Engineer: Which surface does the antibody Fv cover on this aryl-sulfate sulfotransferase from Methylocystis bryophila? The sequence may be just one domain.
Target: MEKNLDPGPPQKRSITIAGHKTSVSLEAAFWNVLRQLALDEGSSLAALVAKVDAGRGKANLSSALRVYALERTARAE
Starting Fv: VH: QVQLVQSGAEVRKPGASVKVSCKASGDNFENSVISWVRQAPGQGLEWMGSILPVFRKTAYAQKFQGRVTITADESTSTAYMELSSLRSEDTAIYYCARRKLTKAYLDSWGKGTLVTVSS VL: DIQMTQSPSTLSASIGDRVTITCRASEGRHKTAAWYQQKPGKAPKLLIYKASKLSSGAPSRFSGSGSGTDFTLTISSLQPDDFATYYCQQSDRNVITFGGGTKLEIK

In silico complex, binder last:
């Protein structure tokens, strides 16, 4: 495990979705990617999280956000 | 805007290794993907591999798998490419180039590092 | 891996000519393309991104078009500064593929 990832502990953030506060825990690397994605879309981090939340179906929100971050870095336009 | 400053020209004998550096400045390194692209004399552009420093995730071209190692040091905003088991056909200019995490195009290029492999 | 077939490999043209360079990808799902200009002794420079968007500082005589598998770079009226080599490029899942290049020469 040369230079392998140490994602560090999940970092908890409170995100307001449709007037309701939601706690989301993600590792720093994912927060960094999601923040950049929100900036690229001209939206807030909360708006991006709400978008992913709306489309996740039964998936855990943190898991859906990790997948979203990885997909968007892999399929960058 | 990001600026990419590469280490200087290298001369190596066949069988040796070379490590080229690419220091990024002027932009957030953690929001960048650093790619390595080489160009042999008179030839086209050949992608070797890329690193996403924030994830320490790498991707390598099949041709170079096993001979190339790409690393990054976030504290110095520097990416490295090491090519081992050098042969004369590895003589080329080695460029680093950057894309943003969410973009598919290389918006900044280093000036290139000439690596000459000769006996 | 995606293959990018770029044609022609060499193009001779005169100042004032309209020139067209094409690039075909082996796969087209959710793909776009970028174009780079490279002058001798210099690093490549981004010219067109997302198939048709002009990079900052690129002259308006350059345009790009296409989607899916077929992409075109057009120079509407060739200028002396445009004699260079042009490369198309795509990315898929962090894999980057370049076309073979088109060397644009003075006739």
């Amino acid at each position: 495990m040369e230079k392998n990832l140490d994602p560090g502990p999940p970092q908890k953030r409170s995100i307001t979705i449709a007037g309701h506060k939601t706690s989301v825990s993600l590792e720093a690397a994912f927060w960094n990617v999601l923040r950049q994605l929100a900036l690229d879309e001209g939206s807030s981090l909360a708006a991006l999280v709400a978008k992913v939340d709306a489309g996740r179906g039964k998936a855990n929100l943190s898991s859906a956000l990790r997948v979203y971050a990885l997909e968007r870095t892999a399929r960058a336009e | 805007q990001v600026q990419l400053v590469q280490s200087g020209a290298e001369v190596r004998k066949p069988g040796a290794s070379v490590k080229v550096s690419c220091k990024a400045s002027g932009d957030n390194f953690e929001n960048s993907v650093i790619s390595w692209v080489r160009q042999a004399p008179g030839q086209g552009l050949e992608w070797m591999g890329s690193i996403l420093p924030v994830f320490r995730k790498t991707a390598y071209a099949q041709k170079f798998q096993g001979r190339v190692t790409i690393t990054a040091d976030e504290s110095t905003s520097t990416a490295y490419m090491e090519l081992s088991s050098l042969r004369s056909e590895d003589t080329a200019i080695y460029y680093c180039a950057r894309r943003k995490l969410t973009k598919a195009y290389l918006d900044s290029w280093g000036k290139g590092t000439l690596v000459t492999v000769s006996s | 891996d995606i293959q990018m077939t770029q044609s022609p490999s060499t193009l001779s043209a005169s100042i004032g000519d309209r020139v067209t360079i094409t690039c075909r990808a082996s796969e087209g799902r959710h793909k776009t393309a970028a174009w780079y200009q490279q002058k001798p002794g210099k690093a490549p420079k981004l010219l067109i991104y997302k198939a048709s968007k002009l990079s900052s500082g690129a002259p308006s005589r350059f345009s790009g078009s296409g989607s899916g598998t077929d992409f075109t770079l057009t120079i509407s009226s060739l200028q002396p500064d445009d004699f260079a080599t042009y490369y198309c490029q795509q990315s898929d899942r962090n894999v980057i593929t370049f076309g073979g290049g088109t060397k644009l020469e003075i006739k």

Analyst: It covers a largely helical patch and the C-terminal tail. The heavy chain (HC) meets the helices around target A29 to D40 and L70 to T73, while both it and the light chain (LC) reach the tail. Numbering is sequential along each chain, and antibody residues carry HC or LC. All structures and effects here are computed predictions, judged at the interface, with nothing measured. Each mutant is compared with the parent sequence, the best design so far.

Engineer: What happens with HC F55L, HC Y105R and LC H30G?

Analyst: That is a predicted loss, with no reliable placement on the target. HC F55 packs against target L5, A29, F30, V33 and L70, whereas HC Y105 only brushes target E77 and LC H30 has no steady contact. Leucine may cover that hydrophobic patch less well, but the three substitutions cannot be separated.

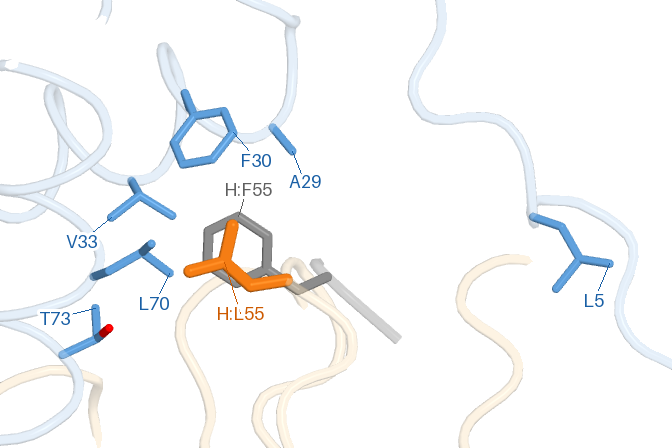
HC F55L beside target L5, A29, F30, V33 and L70, with the old side chain gray, the new one orange and the target blue. Each close-up shows one of several predicted models, with close polar atoms joined by dashes; only those that persist from model to model count as bonds in the text.

Engineer: And HC L52Q alone?

Analyst: Also a predicted loss. HC L52 has no steady target contact, yet the mutant's pose is uncertain. Contacts do not explain this; perhaps leucine supports the loop carrying HC F55.

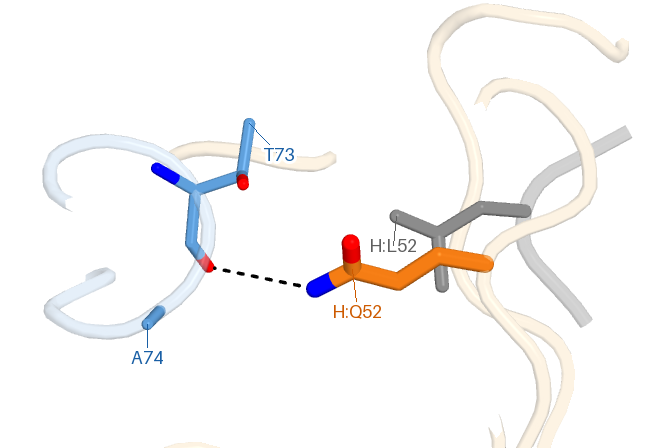
HC L52Q with target T73 and A74.

Engineer: How about HC L101D, HC A104M and LC H30L?

Analyst: The prediction is a loss, without a trustworthy pose. In the parent sequence, HC L101 rests on target T73 and HC A104 on target E77, while LC H30 lacks a steady partner. Burying a charge or crowding the tail could each be responsible.

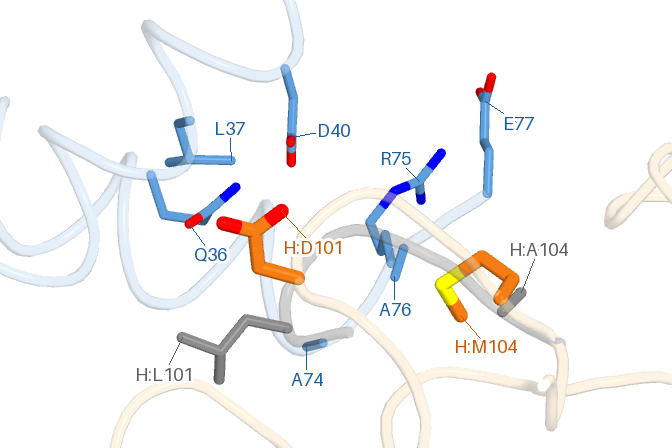
HC L101D and HC A104M, laid onto the earlier pose, near target D40, A76 and E77.

Engineer: What about HC V54Y, HC R99M and LC K50R?

Analyst: They bring a predicted loss and no dependable pose. HC V54 packs on target A29, where tyrosine may be too bulky. HC R99 lightly touches target T73 and A76, and LC K50 grazes target E77, so either could also contribute.

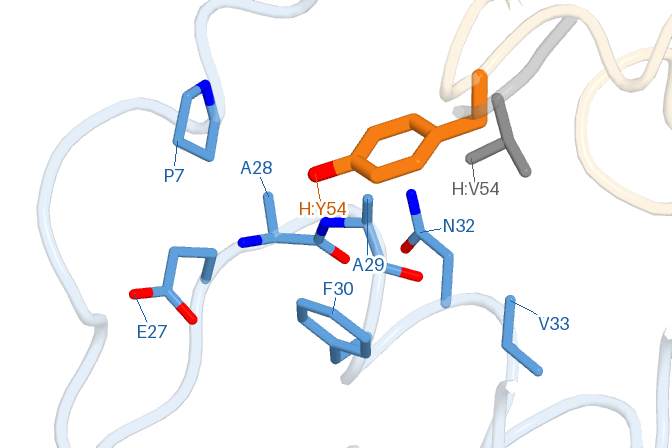
HC V54Y, laid onto the earlier pose, near target A29, N32 and V33.

Engineer: Suppose we pair HC E30H with HC V54W.

Analyst: Again a loss is predicted, and the placement is unresolved. HC E30 hydrogen-bonds to target N32, which histidine may not manage, and another large ring replaces the valine against target A29. Neither explanation is isolated.

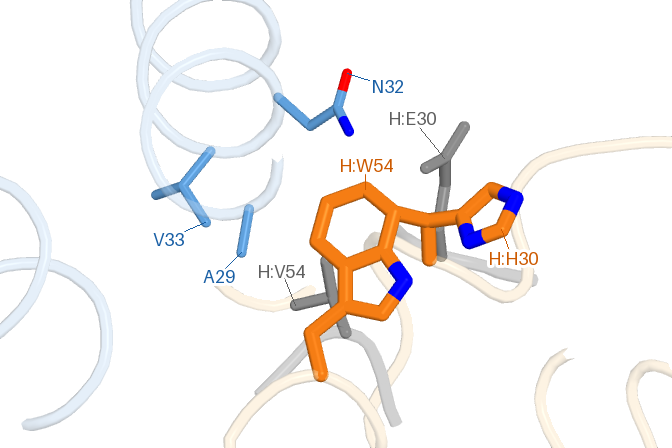
HC V54W and HC E30H with target A29, N32 and V33.

Engineer: And HC N31D with HC L52F?

Analyst: This mutant shows a predicted loss, with no convincing pose. HC N31 packs against and hydrogen-bonds to target Q36, and aspartate lacks its side-chain donor. Alternatively, HC position 52 may be sensitive despite having no steady contact, as the glutamine result suggests.

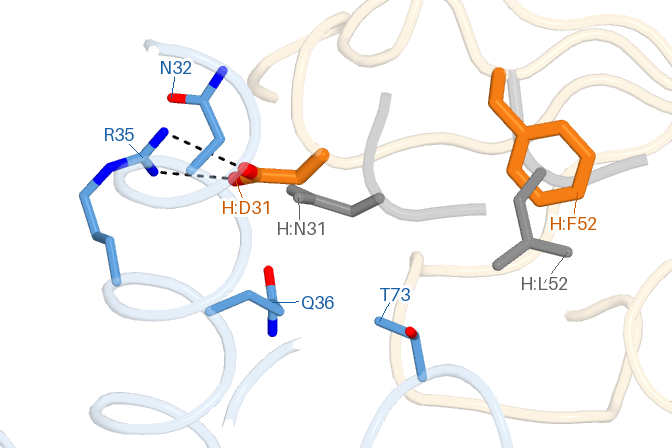
HC N31D and HC L52F near target N32, Q36 and T73.

Engineer: What do HC V54I, HC L101V and LC H30G do?

Analyst: The prediction is essentially unchanged, so the parent sequence stays. HC I54 still packs on target A29, HC V101 keeps target T73, and LC G30 has no steady contact, like the histidine. Modest aliphatic swaps seem to preserve the fit.

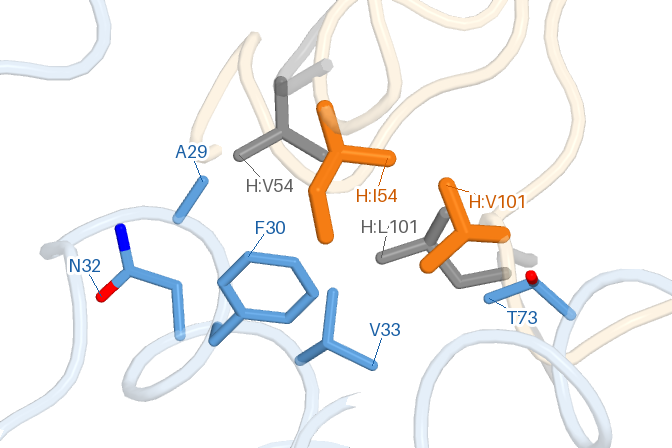
HC V54I and HC L101V with target A29, V33 and T73.

Engineer: How does LC S91L fare?

Analyst: It gives a large predicted gain and is carried forward. Serine has no steady contact, but leucine reaches target A76, plausibly burying its methyl group and steadying the tail. Elsewhere, HC T102 adds packing on target Q36, and salt bridges form from HC K103 to target D40 and from LC D92 to target R75. These apparently outweigh HC N31 losing its bond and packing with target Q36, and HC F55 losing target L5.

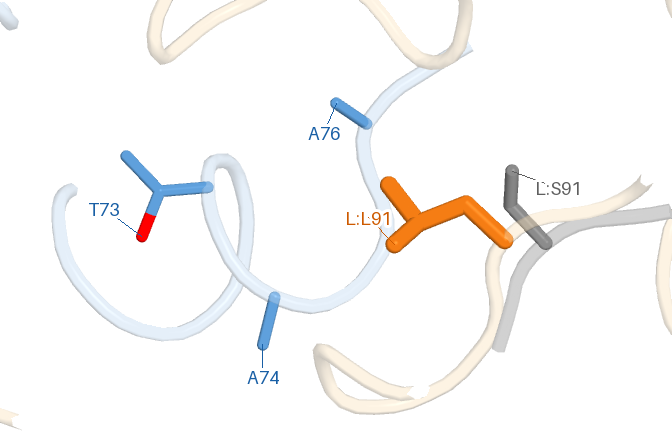
LC S91L with target T73, A74 and A76.

Engineer: What if that position becomes valine, LC L91V?

Analyst: A large loss is predicted. The shorter side chain no longer holds target A76. The LC D92 salt bridge, HC T102 packing on target Q36 and an HC R99 hydrogen bond to the target T73 backbone also go. New tail contacts from HC T102, HC A104 and LC K50 do not compensate. Reach and shape seem to matter beyond hydrophobicity.

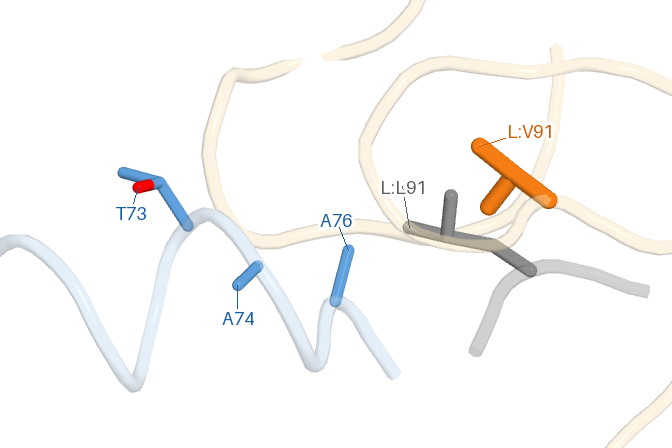
LC L91V with target T73, A74 and A76.

Engineer: And HC V54I with HC L101V on the current parent sequence?

Analyst: This time they yield a predicted gain, and both are kept. Their partners remain target A29 and T73, so the contacts offer no clear explanation, though a snugger fit is possible. The earlier neutral mutant had LC H30G and lacked LC L91, and either difference could matter.

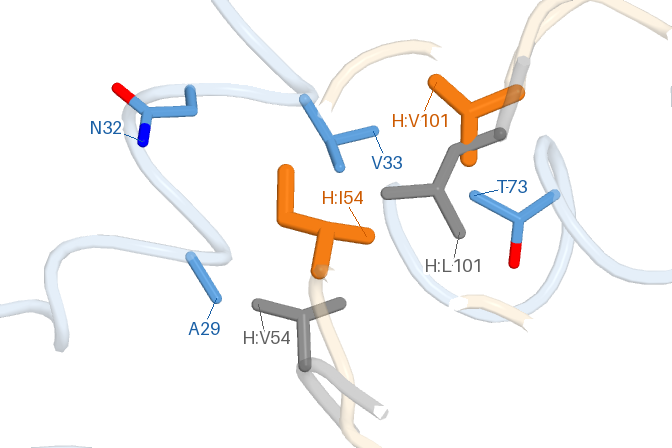
HC L101V and HC V54I with target A29, V33 and T73.

Engineer: What does LC T32S do?

Analyst: It makes no appreciable predicted difference and is not adopted here. Both residues just graze target E77, although LC K50 now packs against that glutamate. The threonine methyl appears dispensable.

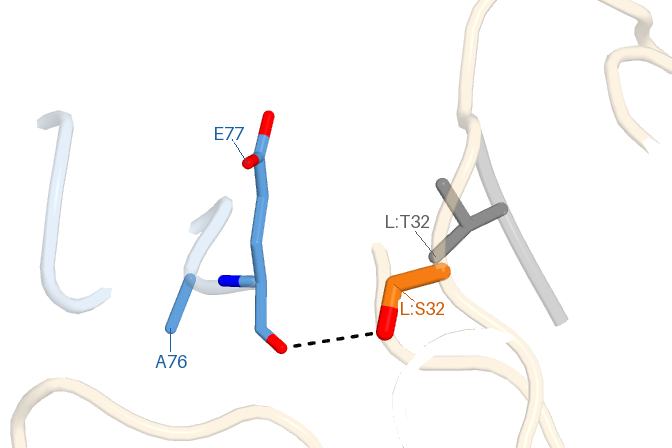
LC T32S near target A76 and E77.

Engineer: How about HC I54M with HC F55Y?

Analyst: The predicted loss is large, and no reliable pose emerges. HC I54 sits on target A29, and HC F55 on target A29, F30, V33, L70 and T73. Tyrosine could push a hydroxyl into this mostly nonpolar patch, or flexible methionine could fit less well than isoleucine.

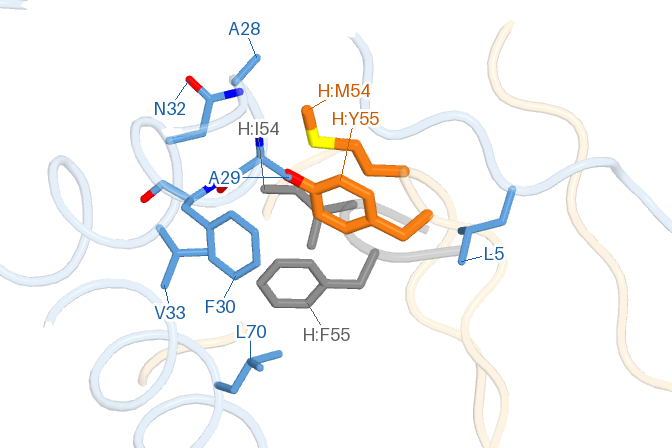
HC F55Y and HC I54M, laid onto the earlier pose, near target A29, F30, V33 and L70.

Engineer: And HC K103I with LC L91S?

Analyst: Together they cause a large predicted loss, leaving the pose uncertain. HC K103 by now only skims target D40, A76 and E77, while LC L91 packs on target A76. Undoing the leucine is the likelier cause, given its effect alone, but removing a positive charge near two acids may contribute.

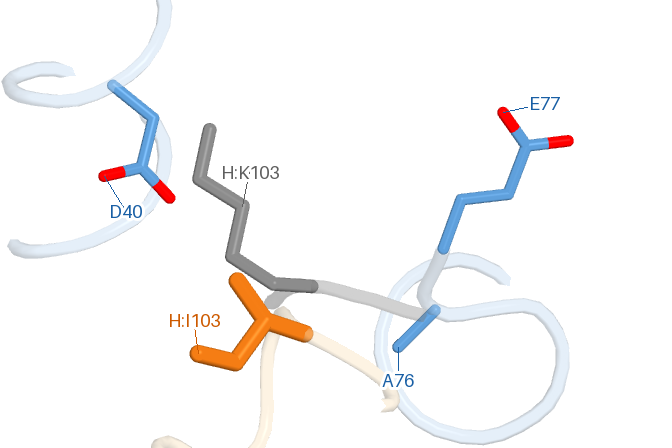
HC K103I with target D40, A76 and E77.

Engineer: What about HC V101T with LC L91I?

Analyst: That is another large predicted loss without a dependable placement. Threonine adds polarity where valine packs on target T73. Isoleucine branches next to the backbone, like the valine tried at LC position 91, and may miss target A76. The blame could lie with either.

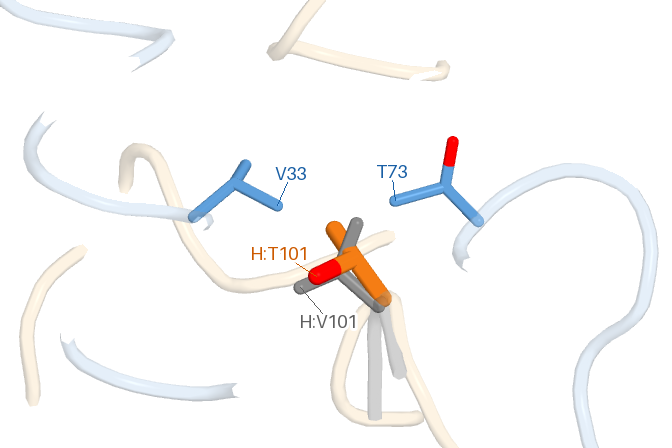
HC V101T with target V33 and T73.

Engineer: Suppose we make LC D92E and LC R93I.

Analyst: The mutant suffers a large predicted loss. LC E92 keeps the charge but loses the salt bridge to target R75, suggesting that length matters. LC R93 packs on target R75 despite their like charges and forms a backbone hydrogen bond with target A74; isoleucine merely brushes that alanine. HC F55, HC R99 and HC T102 also lose contacts, and new ones to target N32 and E77 fall short.

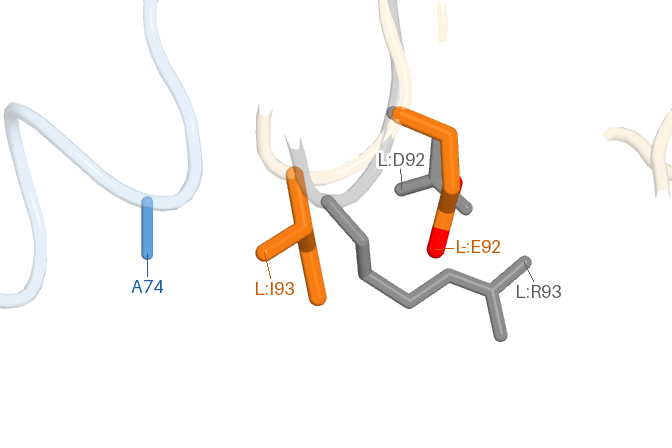
LC R93I and LC D92E near target A74, with the old binder laid onto the new pose.

Engineer: And HC N31L, LC T32S and LC R93D?

Analyst: They produce a predicted gain, and all three enter the parent sequence. LC D93 retains the backbone bond to target A74 and the packing on target R75 while removing a like-charge pairing. That relief is a plausible cause, though not isolated. HC L31 lightly touches target N32 as well as Q36, and LC S32, neutral alone, still grazes target E77.

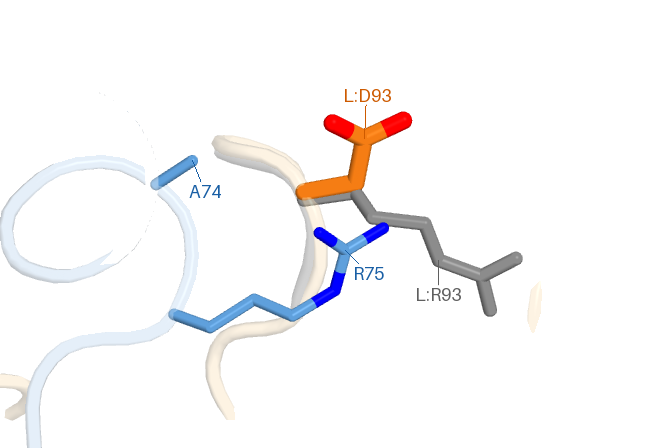
LC R93D with target A74 and R75.

Engineer: What happens with HC A104V, LC H30Y and LC D93E?

Analyst: A large predicted loss follows. LC E93 keeps the backbone bond and gains a salt bridge to target R75, but LC D92 loses its own. HC V104 packs on target A76, giving up alanine's packing and backbone bond with target E77. LC L91 loses target A76, HC R56 loses target L5, and LC Y30 finds no steady partner. Valine may be displacing the tail from the leucine.

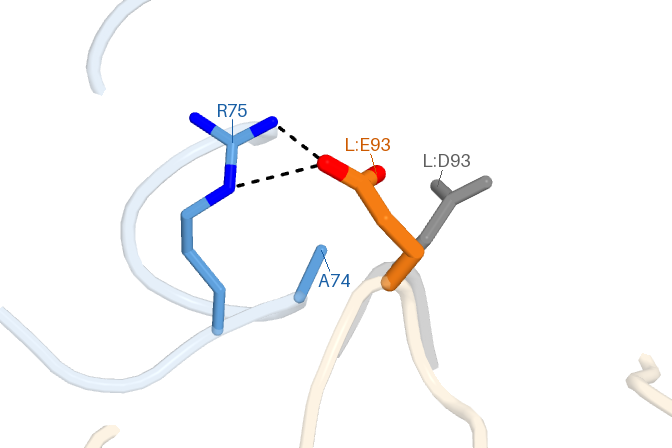
LC D93E with target A74 and R75.

Engineer: And HC L31W with HC T102N?

Analyst: The prediction shows a large loss and no trustworthy pose. HC T102 packs on target Q36 and L37 while hydrogen-bonding to target D40, a double role asparagine may not fill. Tryptophan could also crowd target N32 and Q36, which HC L31 only skims.

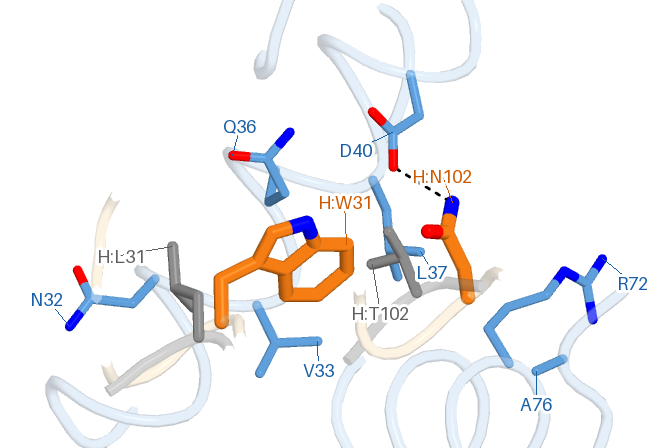
HC T102N and HC L31W near target N32, Q36, L37 and D40.

Engineer: Which design comes out best overall?

Analyst: The one with HC N31L, HC V54I, HC L101V, LC T32S, LC S91L and LC R93D. It has a confidently modelled interface and a large predicted gain over the start.
Final Fv: VH: QVQLVQSGAEVRKPGASVKVSCKASGDNFELSVISWVRQAPGQGLEWMGSILPIFRKTAYAQKFQGRVTITADESTSTAYMELSSLRSEDTAIYYCARRKVTKAYLDSWGKGTLVTVSS VL: DIQMTQSPSTLSASIGDRVTITCRASEGRHKSAAWYQQKPGKAPKLLIYKASKLSSGAPSRFSGSGSGTDFTLTISSLQPDDFATYYCQQLDDNVITFGGGTKLEIK

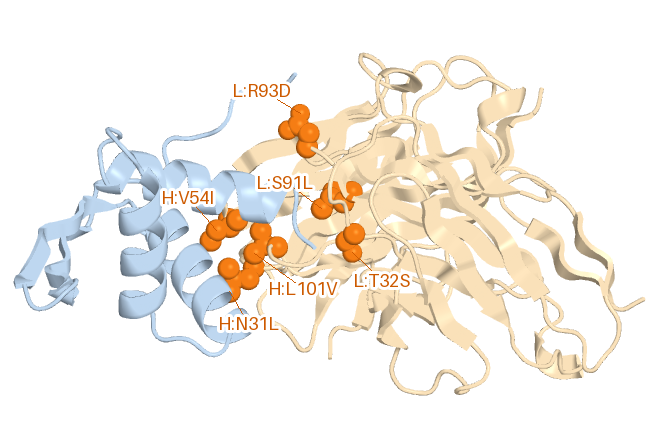
The whole final complex, with the target pale blue, the binder pale orange and side chains that differ from the start as orange spheres.

Engineer: So what does this target want from a binder?

Analyst: On the helices, the predictions favor HC F55 over the hydrophobic patch at target A29, F30, V33 and L70, with compact aliphatic residues at HC positions 54 and 101. HC T102 supplies both packing and a hydroxyl for target D40, and HC R99 bonds to the target T73 backbone.

At the tail, they favor LC L91 on target A76, the best isolated evidence here, along with small HC A104 against target E77. Aspartates at LC positions 92 and 93 suit target R75, while the backbones of LC D93 and LC N94 bond to target A74.

They argue against serine or valine at LC position 91 and glutamine at HC position 52. More tentatively, since these came in combinations, they disfavor large rings at HC position 54, polar residues at HC position 101, replacing HC F55 or HC T102, enlarging HC A104, and lengthening either aspartate.